Interviewer: What surface of the target does this minibinder cover?

Designer: A patch on a xylose isomerase-like TIM barrel domain-containing protein from a Verrucomicrobiota bacterium, formed by a helix end and nearby loops. The structures and outcomes we discuss are all computed predictions about the interface, not measurements.

Interviewer: The target's sequence is: MLDEIAAPHVGYWHDMGHIQIKENLGFLDHAEWLRTIAHRTIGCHMQDVNWPGQDHQPPFLGDMKLEPLTRLLPENCQIVWELSPRLSSEEVIQSRGIWKERFGE

The starting binder's sequence is: MIFYANYRGKRIELDLEEFEDERADEARVTVNDKGYIAVFLVVDGDEIIFLFKVDEDGKDARLVRKRILR

Folding the sequences together gives this model.
Amino acid sequence: MLDEIAAPHVGYWHDMGHIQIKENLGFLDHAEWLRTIAHRTIGCHMQDVNWPGQDHQPPFLGDMKLEPLTRLLPENCQIVWELSPRLSSEEVIQSRGIWKERFGE
Amino acid sequence: MIFYANYRGKRIELDLEEFEDERADEARVTVNDKGYIAVFLVVDGDEIIFLFKVDEDGKDARLVRKRILR
């Protein structure tokens, strides 16, 4: 799972959910990984995770410490939300509202 | 298959009866601070998480979810 790192001249897309699951299972430190790969990171598949492995949760409505992890992404990192199609409109609106409060977007 | 986890200074036994006679290629046990225990197994190419919840007395745990990751 960690061998998804692109070649040195190809940009890295960070999967916030998959890496959090690996951390929850004891395989790595998510923040340390983000710091290590930041110089190659160009995009992020954004999601939250209910511990240990229920991914595709709306950002801020799961168990992750999402804000400090997200702040480790490079300034120009493209962020794409990876949400379950089964989420209610209310959950999406709540998640987007918290996101705007924390990051101004 | 029997695993052990430590939660708040107590050793908790986790019995995965489904896999009594099987061998796992990989196994890990993790505990969070809310009394949940994850047992991660790789068996015959399947990556599986078993989620347990520590009971009120803090000595036993019950299985609450099984999830296949792939």

How do they meet?

Designer: The binder lays its strands across the target's Leu25, Phe27, Trp51 and Pro52. Its Arg28 hydrogen-bonds to the backbone of target Gly26. Its Arg67 does the same with target Gly53 and forms a salt bridge with target Asp55.

Interviewer: Taking the binder's edits in turn, what does Lys34→His/Arg67→Ser do?

Designer: It ranks about the same. Loop residue 34 only grazed target Asp63, and histidine makes no lasting contact. The short serine gives up arginine's hydrogen bond and salt bridge, while binder Arg28 gains contact with target Gly26. Those polar links seem dispensable, perhaps because water competes for them.

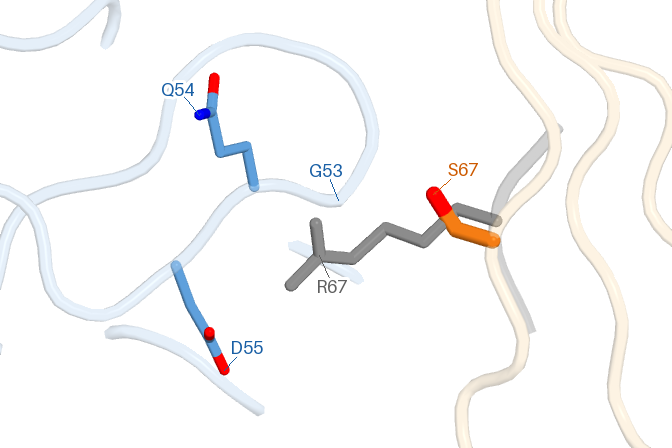
Arg67→Ser near target Gly53, Gln54 and Asp55, with the old side chain gray, the new one orange and target residues blue. The close-ups each come from a single predicted structure, whose polar contacts are dashed; the text goes by what most predictions agree on, which may be fewer bonds.

Interviewer: And Val31→Leu/Lys34→Tyr/Glu47→Trp?

Designer: This ranks worse, with no reliable placement of the binder. Val31 and Lys34 only brushed the target and Glu47 had no stable contact, so the old contacts don't explain it. All the replacements are larger, but none can be singled out.

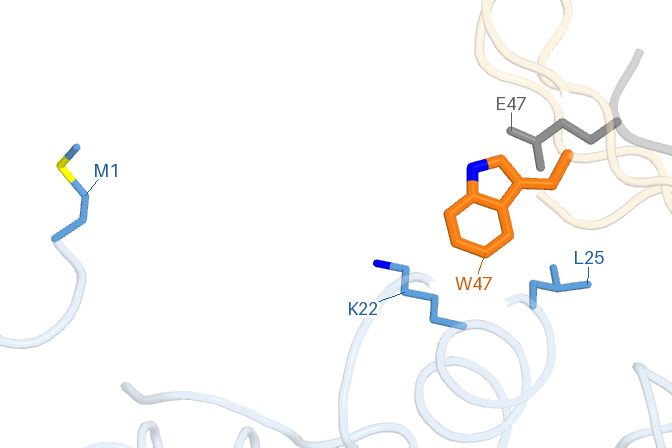
Glu47→Trp beside target Met1, Lys22 and Leu25.

Interviewer: What about Leu51→Ile, in the fifth strand?

Designer: Computed binding goes down. Leucine lay against target Trp51 and Pro52, and with isoleucine the docking becomes uncertain. They are equally large and greasy, so shape is the likely cause: isoleucine branches right beside the backbone.

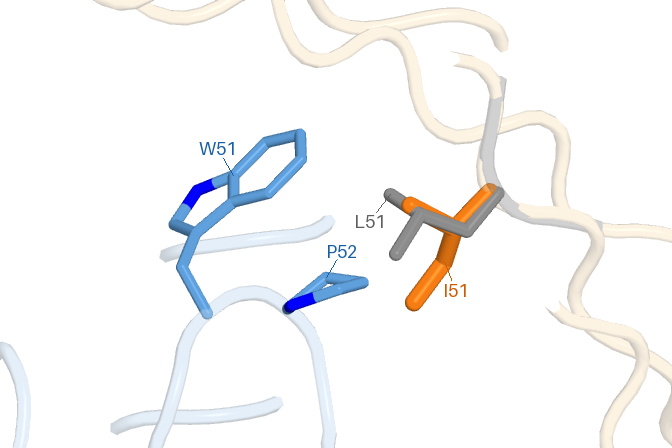
Leu51→Ile, overlaid on the earlier pose, with target Trp51 and Pro52.

Interviewer: How does Ile37→Asp/Arg67→Asn fare?

Designer: It ranks worse, and no dependable pose emerges. Ile37 hardly reached target Trp51, while Arg67 held target Gly53 and Asp55. Since serine was tolerated at 67, I suspect the aspartate, a poor strand former, but it isn't tested alone.

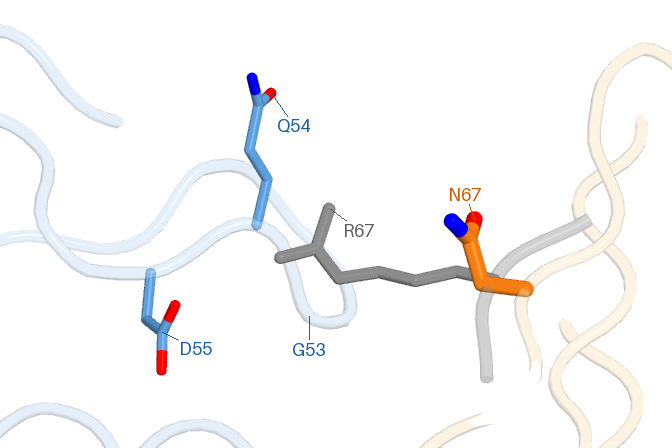
Arg67→Asn, overlaid on the earlier pose, with target Gly53, Gln54 and Asp55.

Interviewer: Take Arg28→Met/Asn32→Gln/Phe40→Tyr.

Designer: Down goes computed binding, leaving the pose in doubt. Arg28 and Phe40 both lay against target Phe27, and Asn32 against target Trp51. Methionine cannot supply arginine's side-chain hydrogen bond, and glutamine is longer than asparagine; either could matter.

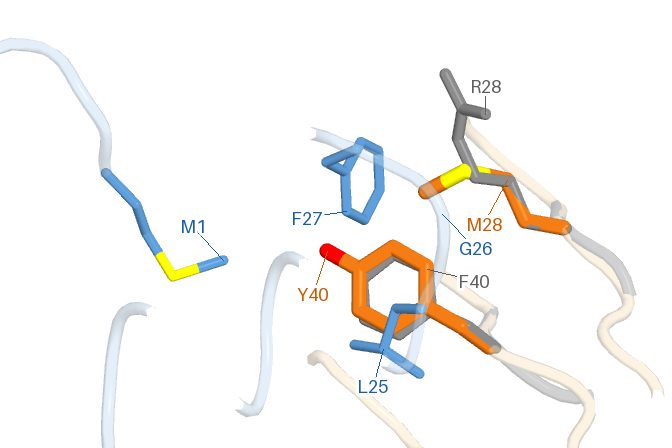
Phe40→Tyr and Arg28→Met, overlaid on the earlier pose, with target Met1, Leu25, Gly26 and Phe27.

Interviewer: What happens with Arg65→Glu?

Designer: The ranking holds level. In the sixth strand, Arg65 only skimmed target Gln54, and glutamate finds no partner. Binder Arg67 trades its salt bridge for contact with target Gln54, and binder Arg28 settles against target Gly26. This edge seems to tolerate either charge.

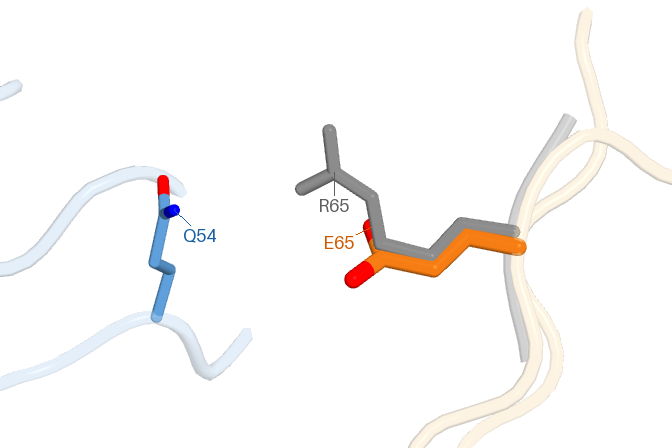
Arg65→Glu near target Gln54.

Interviewer: And Phe40→Tyr by itself?

Designer: Computed binding is essentially unchanged. This fourth-strand ring covers target Leu25 and Phe27 with or without the hydroxyl. That points to the edits at 28 or 32 as the trouble in the earlier combination. The starting design remains the current lead.

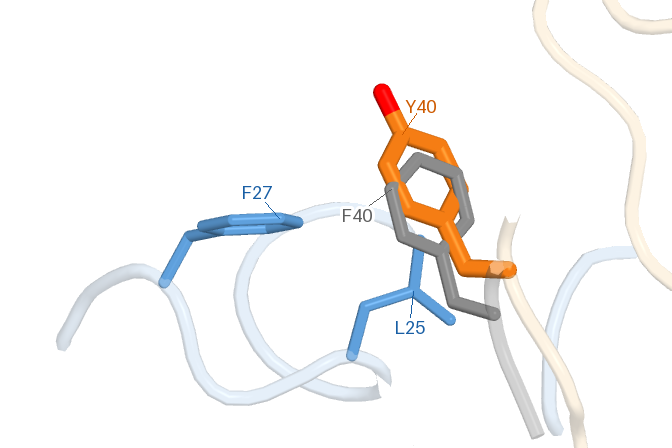
Phe40→Tyr against target Leu25 and Phe27.

Interviewer: Where does Glu13→Arg/Thr30→Val come out?

Designer: It ranks better and becomes the current lead. Position 13 stays clear of the target. In the third strand, valine keeps threonine's contacts with target Leu25 and Trp51 but swaps a hydroxyl for a methyl, which plausibly suits those nonpolar neighbours. Binder Arg28 also gains a hydrogen bond to the backbone of target Leu25. Valine is the likelier contributor, though the edits aren't separated.

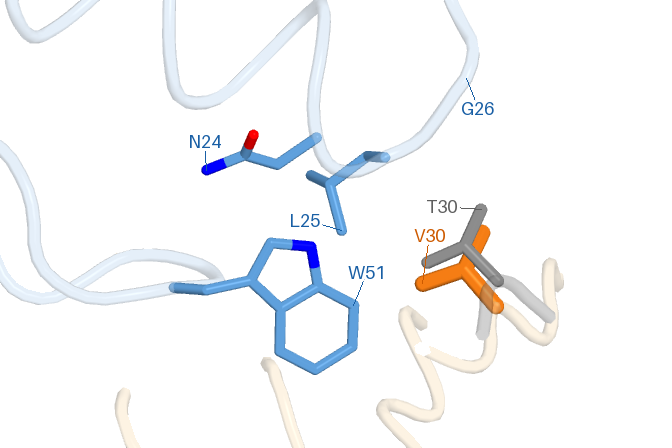
Thr30→Val among target Asn24, Leu25, Gly26 and Trp51.

Interviewer: On that background, Phe40→Tyr/Arg65→Asp?

Designer: Computed binding goes up, and both edits are carried forward. Tyrosine keeps the ring on target Leu25 and Phe27, aspartate loses the faint touch on target Gln54, and binder Arg67 again leaves target Asp55 for Gln54. Similar changes were neutral separately in the starting design, so the contacts don't account for the gain.

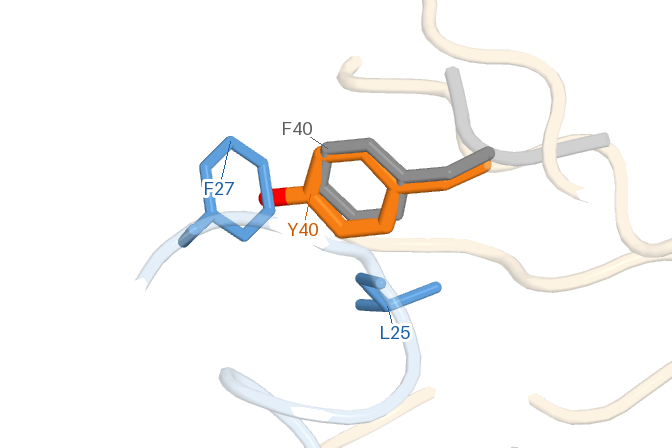
Phe40→Tyr with target Leu25 and Phe27.

Interviewer: What comes of Ala27→Ser/Tyr36→Glu/Arg70→His?

Designer: The variant ranks better and takes over as the current lead. Position 27 has no lasting contact either way, and histidine drops Arg70's glancing contact with target His18. Glu36 rests on target Trp51 as tyrosine did, presumably through its methylene groups. An aromatic ring appears unnecessary there, but which edit helps is unclear.

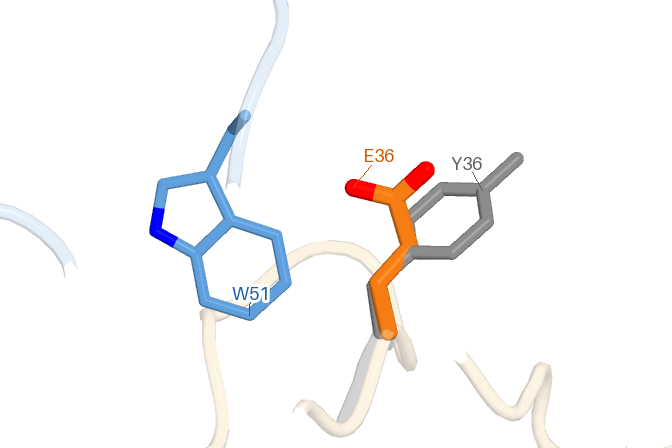
Tyr36→Glu beside target Trp51.

Interviewer: How about Glu36→Asp/Leu51→Pro?

Designer: That lowers computed binding. Aspartate still reaches target Trp51, but proline loses leucine's contact with it, keeping only target Pro52. Proline also lacks the backbone hydrogen that strand pairing uses, which makes it the stronger suspect.

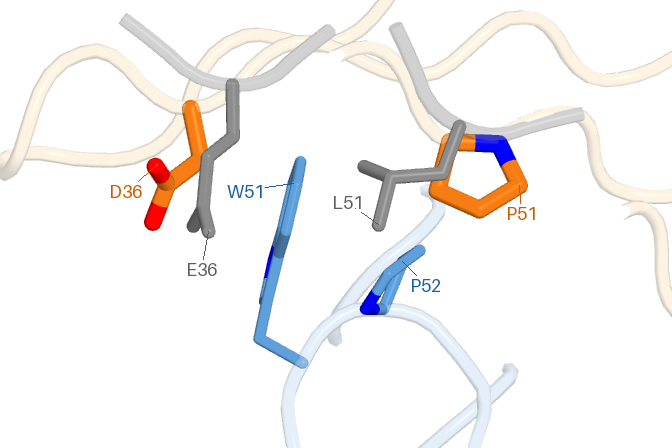
Leu51→Pro and Glu36→Asp with target Trp51 and Pro52.

Interviewer: And Glu36→Met/Tyr40→Pro/Leu51→Met?

Designer: It ranks far worse, with no trustworthy pose. These positions together covered target Leu25, Phe27, Trp51 and Pro52. Proline at 40 removes a ring and probably distorts the strand, although the methionines may share the blame.

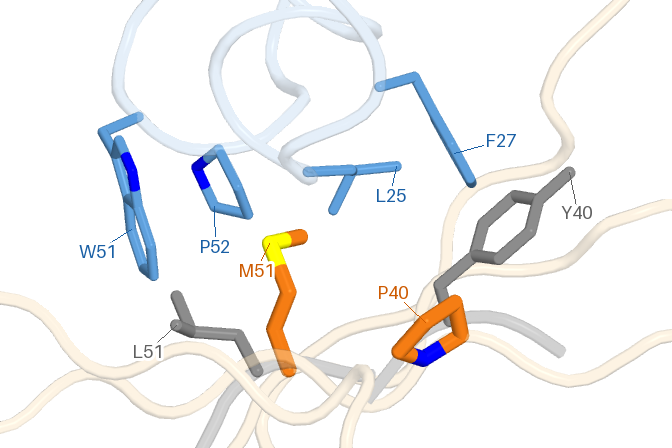
Leu51→Met and Tyr40→Pro with target Leu25, Phe27, Trp51 and Pro52.

Interviewer: What does Glu26→Tyr/Ala38→Tyr give?

Designer: Computed binding goes down sharply, and the binder's position becomes uncertain. Glu26 only grazed target Phe27, whereas Ala38, in the fourth strand, sat directly against target Trp51 and Pro52. A space that fits a methyl may have no room for a ring.

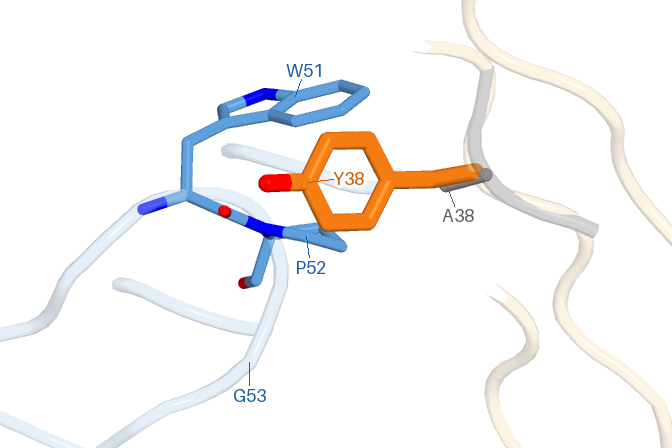
Ala38→Tyr, overlaid on the earlier pose, with target Trp51, Pro52 and Gly53.

Interviewer: What about Arg28→Tyr/Ala38→Met?

Designer: This ranks far worse. Tyr28 still touches target Phe27 but lacks arginine's backbone hydrogen bond. Met38 leaves target Trp51 and lies against Ile21, Leu25 and Pro52. The binder seems to slide: its Leu51 loses target Trp51, and its Ile49 moves from target Leu25 and Pro52 to Gly53. A new salt bridge from binder Glu47 to target Lys22 doesn't compensate. Crowding at 38 and the lost hydrogen bond are both plausible causes.

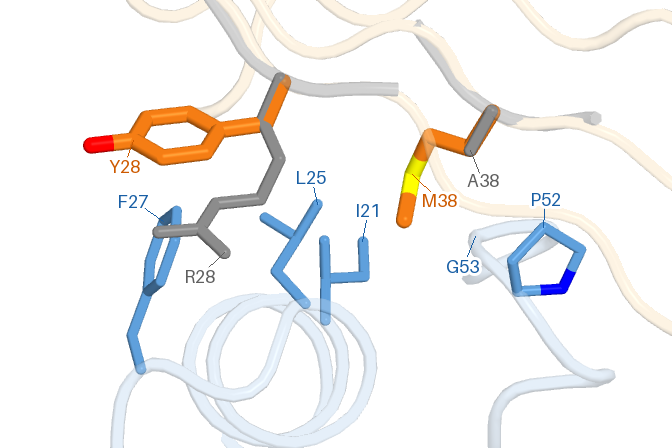
Ala38→Met and Arg28→Tyr, with the old binder overlaid on the new pose, near target Ile21, Leu25, Phe27, Pro52 and Gly53.

Interviewer: And Arg28→Trp/Val30→Leu/Ile37→Gln?

Designer: Computed binding falls steeply, and no convincing docking remains. Tryptophan replaces the arginine that bonded to target Leu25, and leucine adds bulk where valine fitted between target Leu25 and Trp51. Ile37 was marginal to the interface. Every variant replacing Arg28 has ranked worse, though always with other edits present.

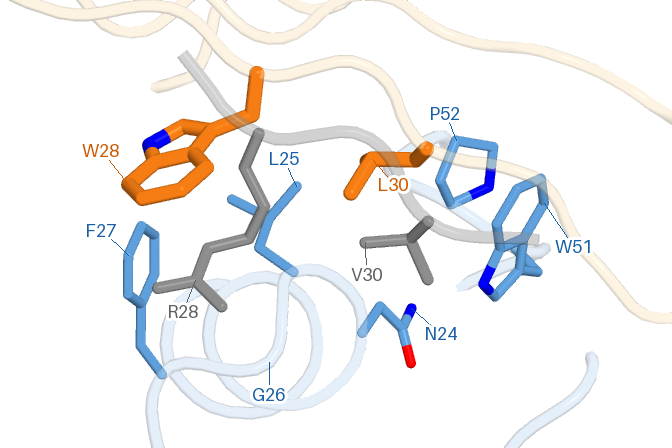
Val30→Leu and Arg28→Trp with target Asn24, Leu25, Gly26, Phe27, Trp51 and Pro52.

Interviewer: How does Leu51→Trp/Arg67→His compare?

Designer: It comes out about even with the current lead. The binder's new tryptophan keeps leucine's contacts with target Trp51 and Pro52, so this position can take bulk. Histidine lies along target Pro52, Gly53 and Gln54, keeping the backbone hydrogen bond to Gly53 and adding another to Gln54. Binder Val30, however, loses target Trp51. Gains and losses may cancel, and neither edit is kept.

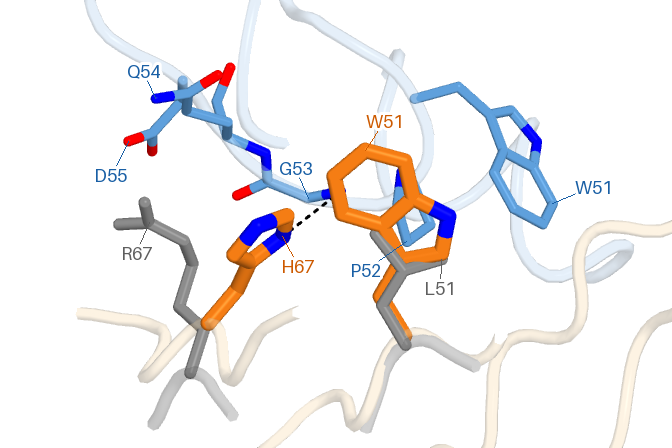
Arg67→His and Leu51→Trp with target Trp51, Pro52, Gly53, Gln54 and Asp55.

Interviewer: What of Asp55→Asn, in a binder loop?

Designer: The ranking barely moves. Neither side chain engages the target, so removing this charge appears unimportant to the interface.

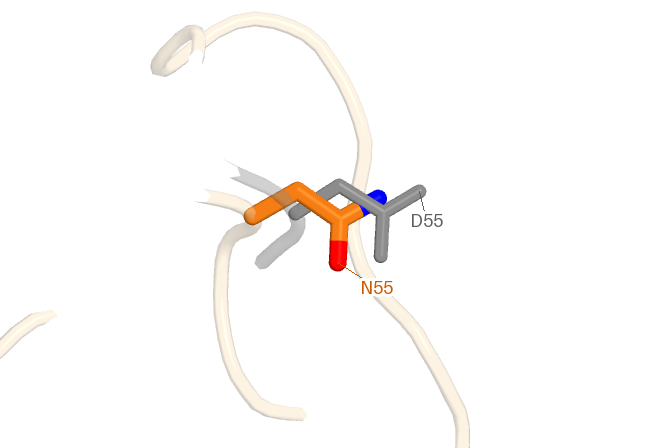
Asp55→Asn on the binder, with no target residue near enough to draw.

Interviewer: And Asp15→Glu/Glu17→Pro/Asp25→Ser?

Designer: Computed binding stays about where it was. None of these residues holds the target before or after. This proline falls in a loop, which may be why it is tolerated, unlike those in the contacting strands.

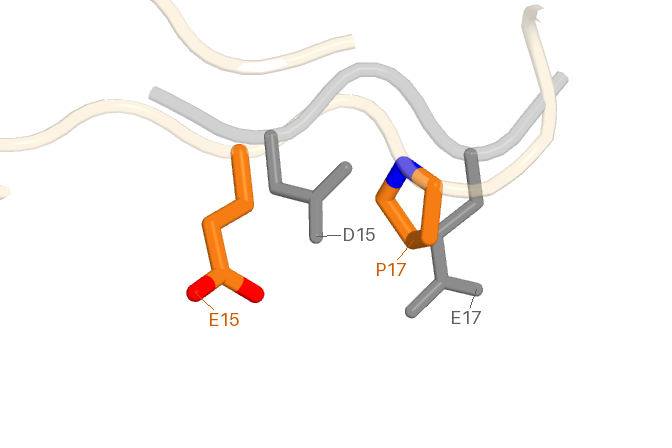
Asp15→Glu and Glu17→Pro, with no target residue near enough to draw.

Interviewer: What does Arg67→Ile do?

Designer: It ranks better and becomes the current lead. Arginine hydrogen-bonded to target Gly53 and leaned on Gln54; isoleucine gives up both and lies against target Pro52 and Gly53. As a lone edit, it earns the credit. A compact nonpolar group probably suits the proline ring and is cheaper to shield from water than a charge. Histidine also reached Pro52 without a net gain, but it is more polar and came with another edit.

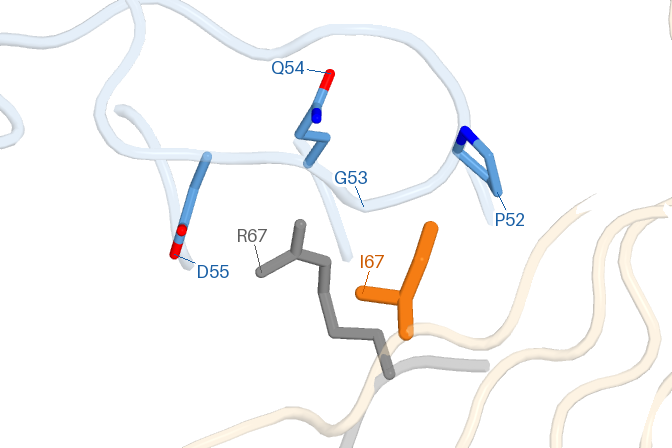
Arg67→Ile beside target Pro52, Gly53, Gln54 and Asp55.

Interviewer: Which design is best overall?

Designer: That one, which ranks far better than the start and has a confidently predicted interface. It carries Glu13→Arg/Ala27→Ser/Thr30→Val/Tyr36→Glu/Phe40→Tyr/Arg65→Asp/Arg67→Ile/Arg70→His.

Its sequence is: MIFYANYRGKRIRLDLEEFEDERADESRVVVNDKGEIAVYLVVDGDEIIFLFKVDEDGKDARLVDKIILH

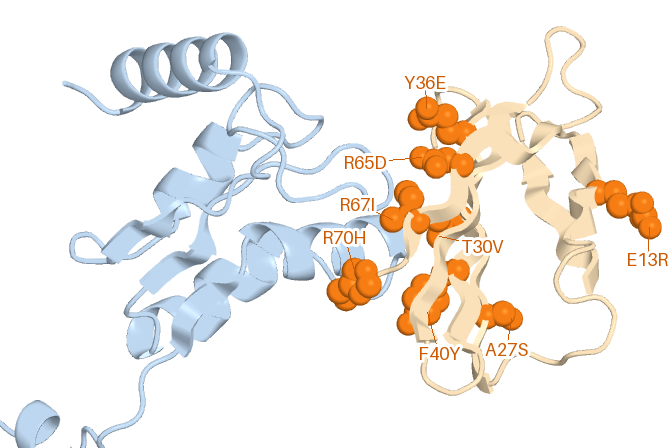
The whole final complex, with the target pale blue, the binder pale orange and side chains that differ from the start as orange spheres.

Interviewer: So what does this target want from a binder?

Designer: The predictions favor close, mostly nonpolar cover of two neighbouring spots. Around target Leu25 and Phe27, that means a compact Val30, an aromatic ring at binder position 40, and Ile49, with Arg28 hydrogen-bonding to the target's backbone. Binder Leu69 extends the cover to target Ile21.

Around target Trp51 and Pro52, they favor a small Ala38, leucine at binder position 51, where tryptophan also seems tolerated, and a nonpolar Ile67. Binder Asn32 and Glu36 show that polar side chains can flank the target's tryptophan, and a salt bridge to target Asp55 appears unnecessary.

The clearest thing to avoid is isoleucine at binder position 51. On the evidence of combined edits, the predictions also disfavor proline in the contacting strands, added bulk at 30 or 38, and replacing Arg28.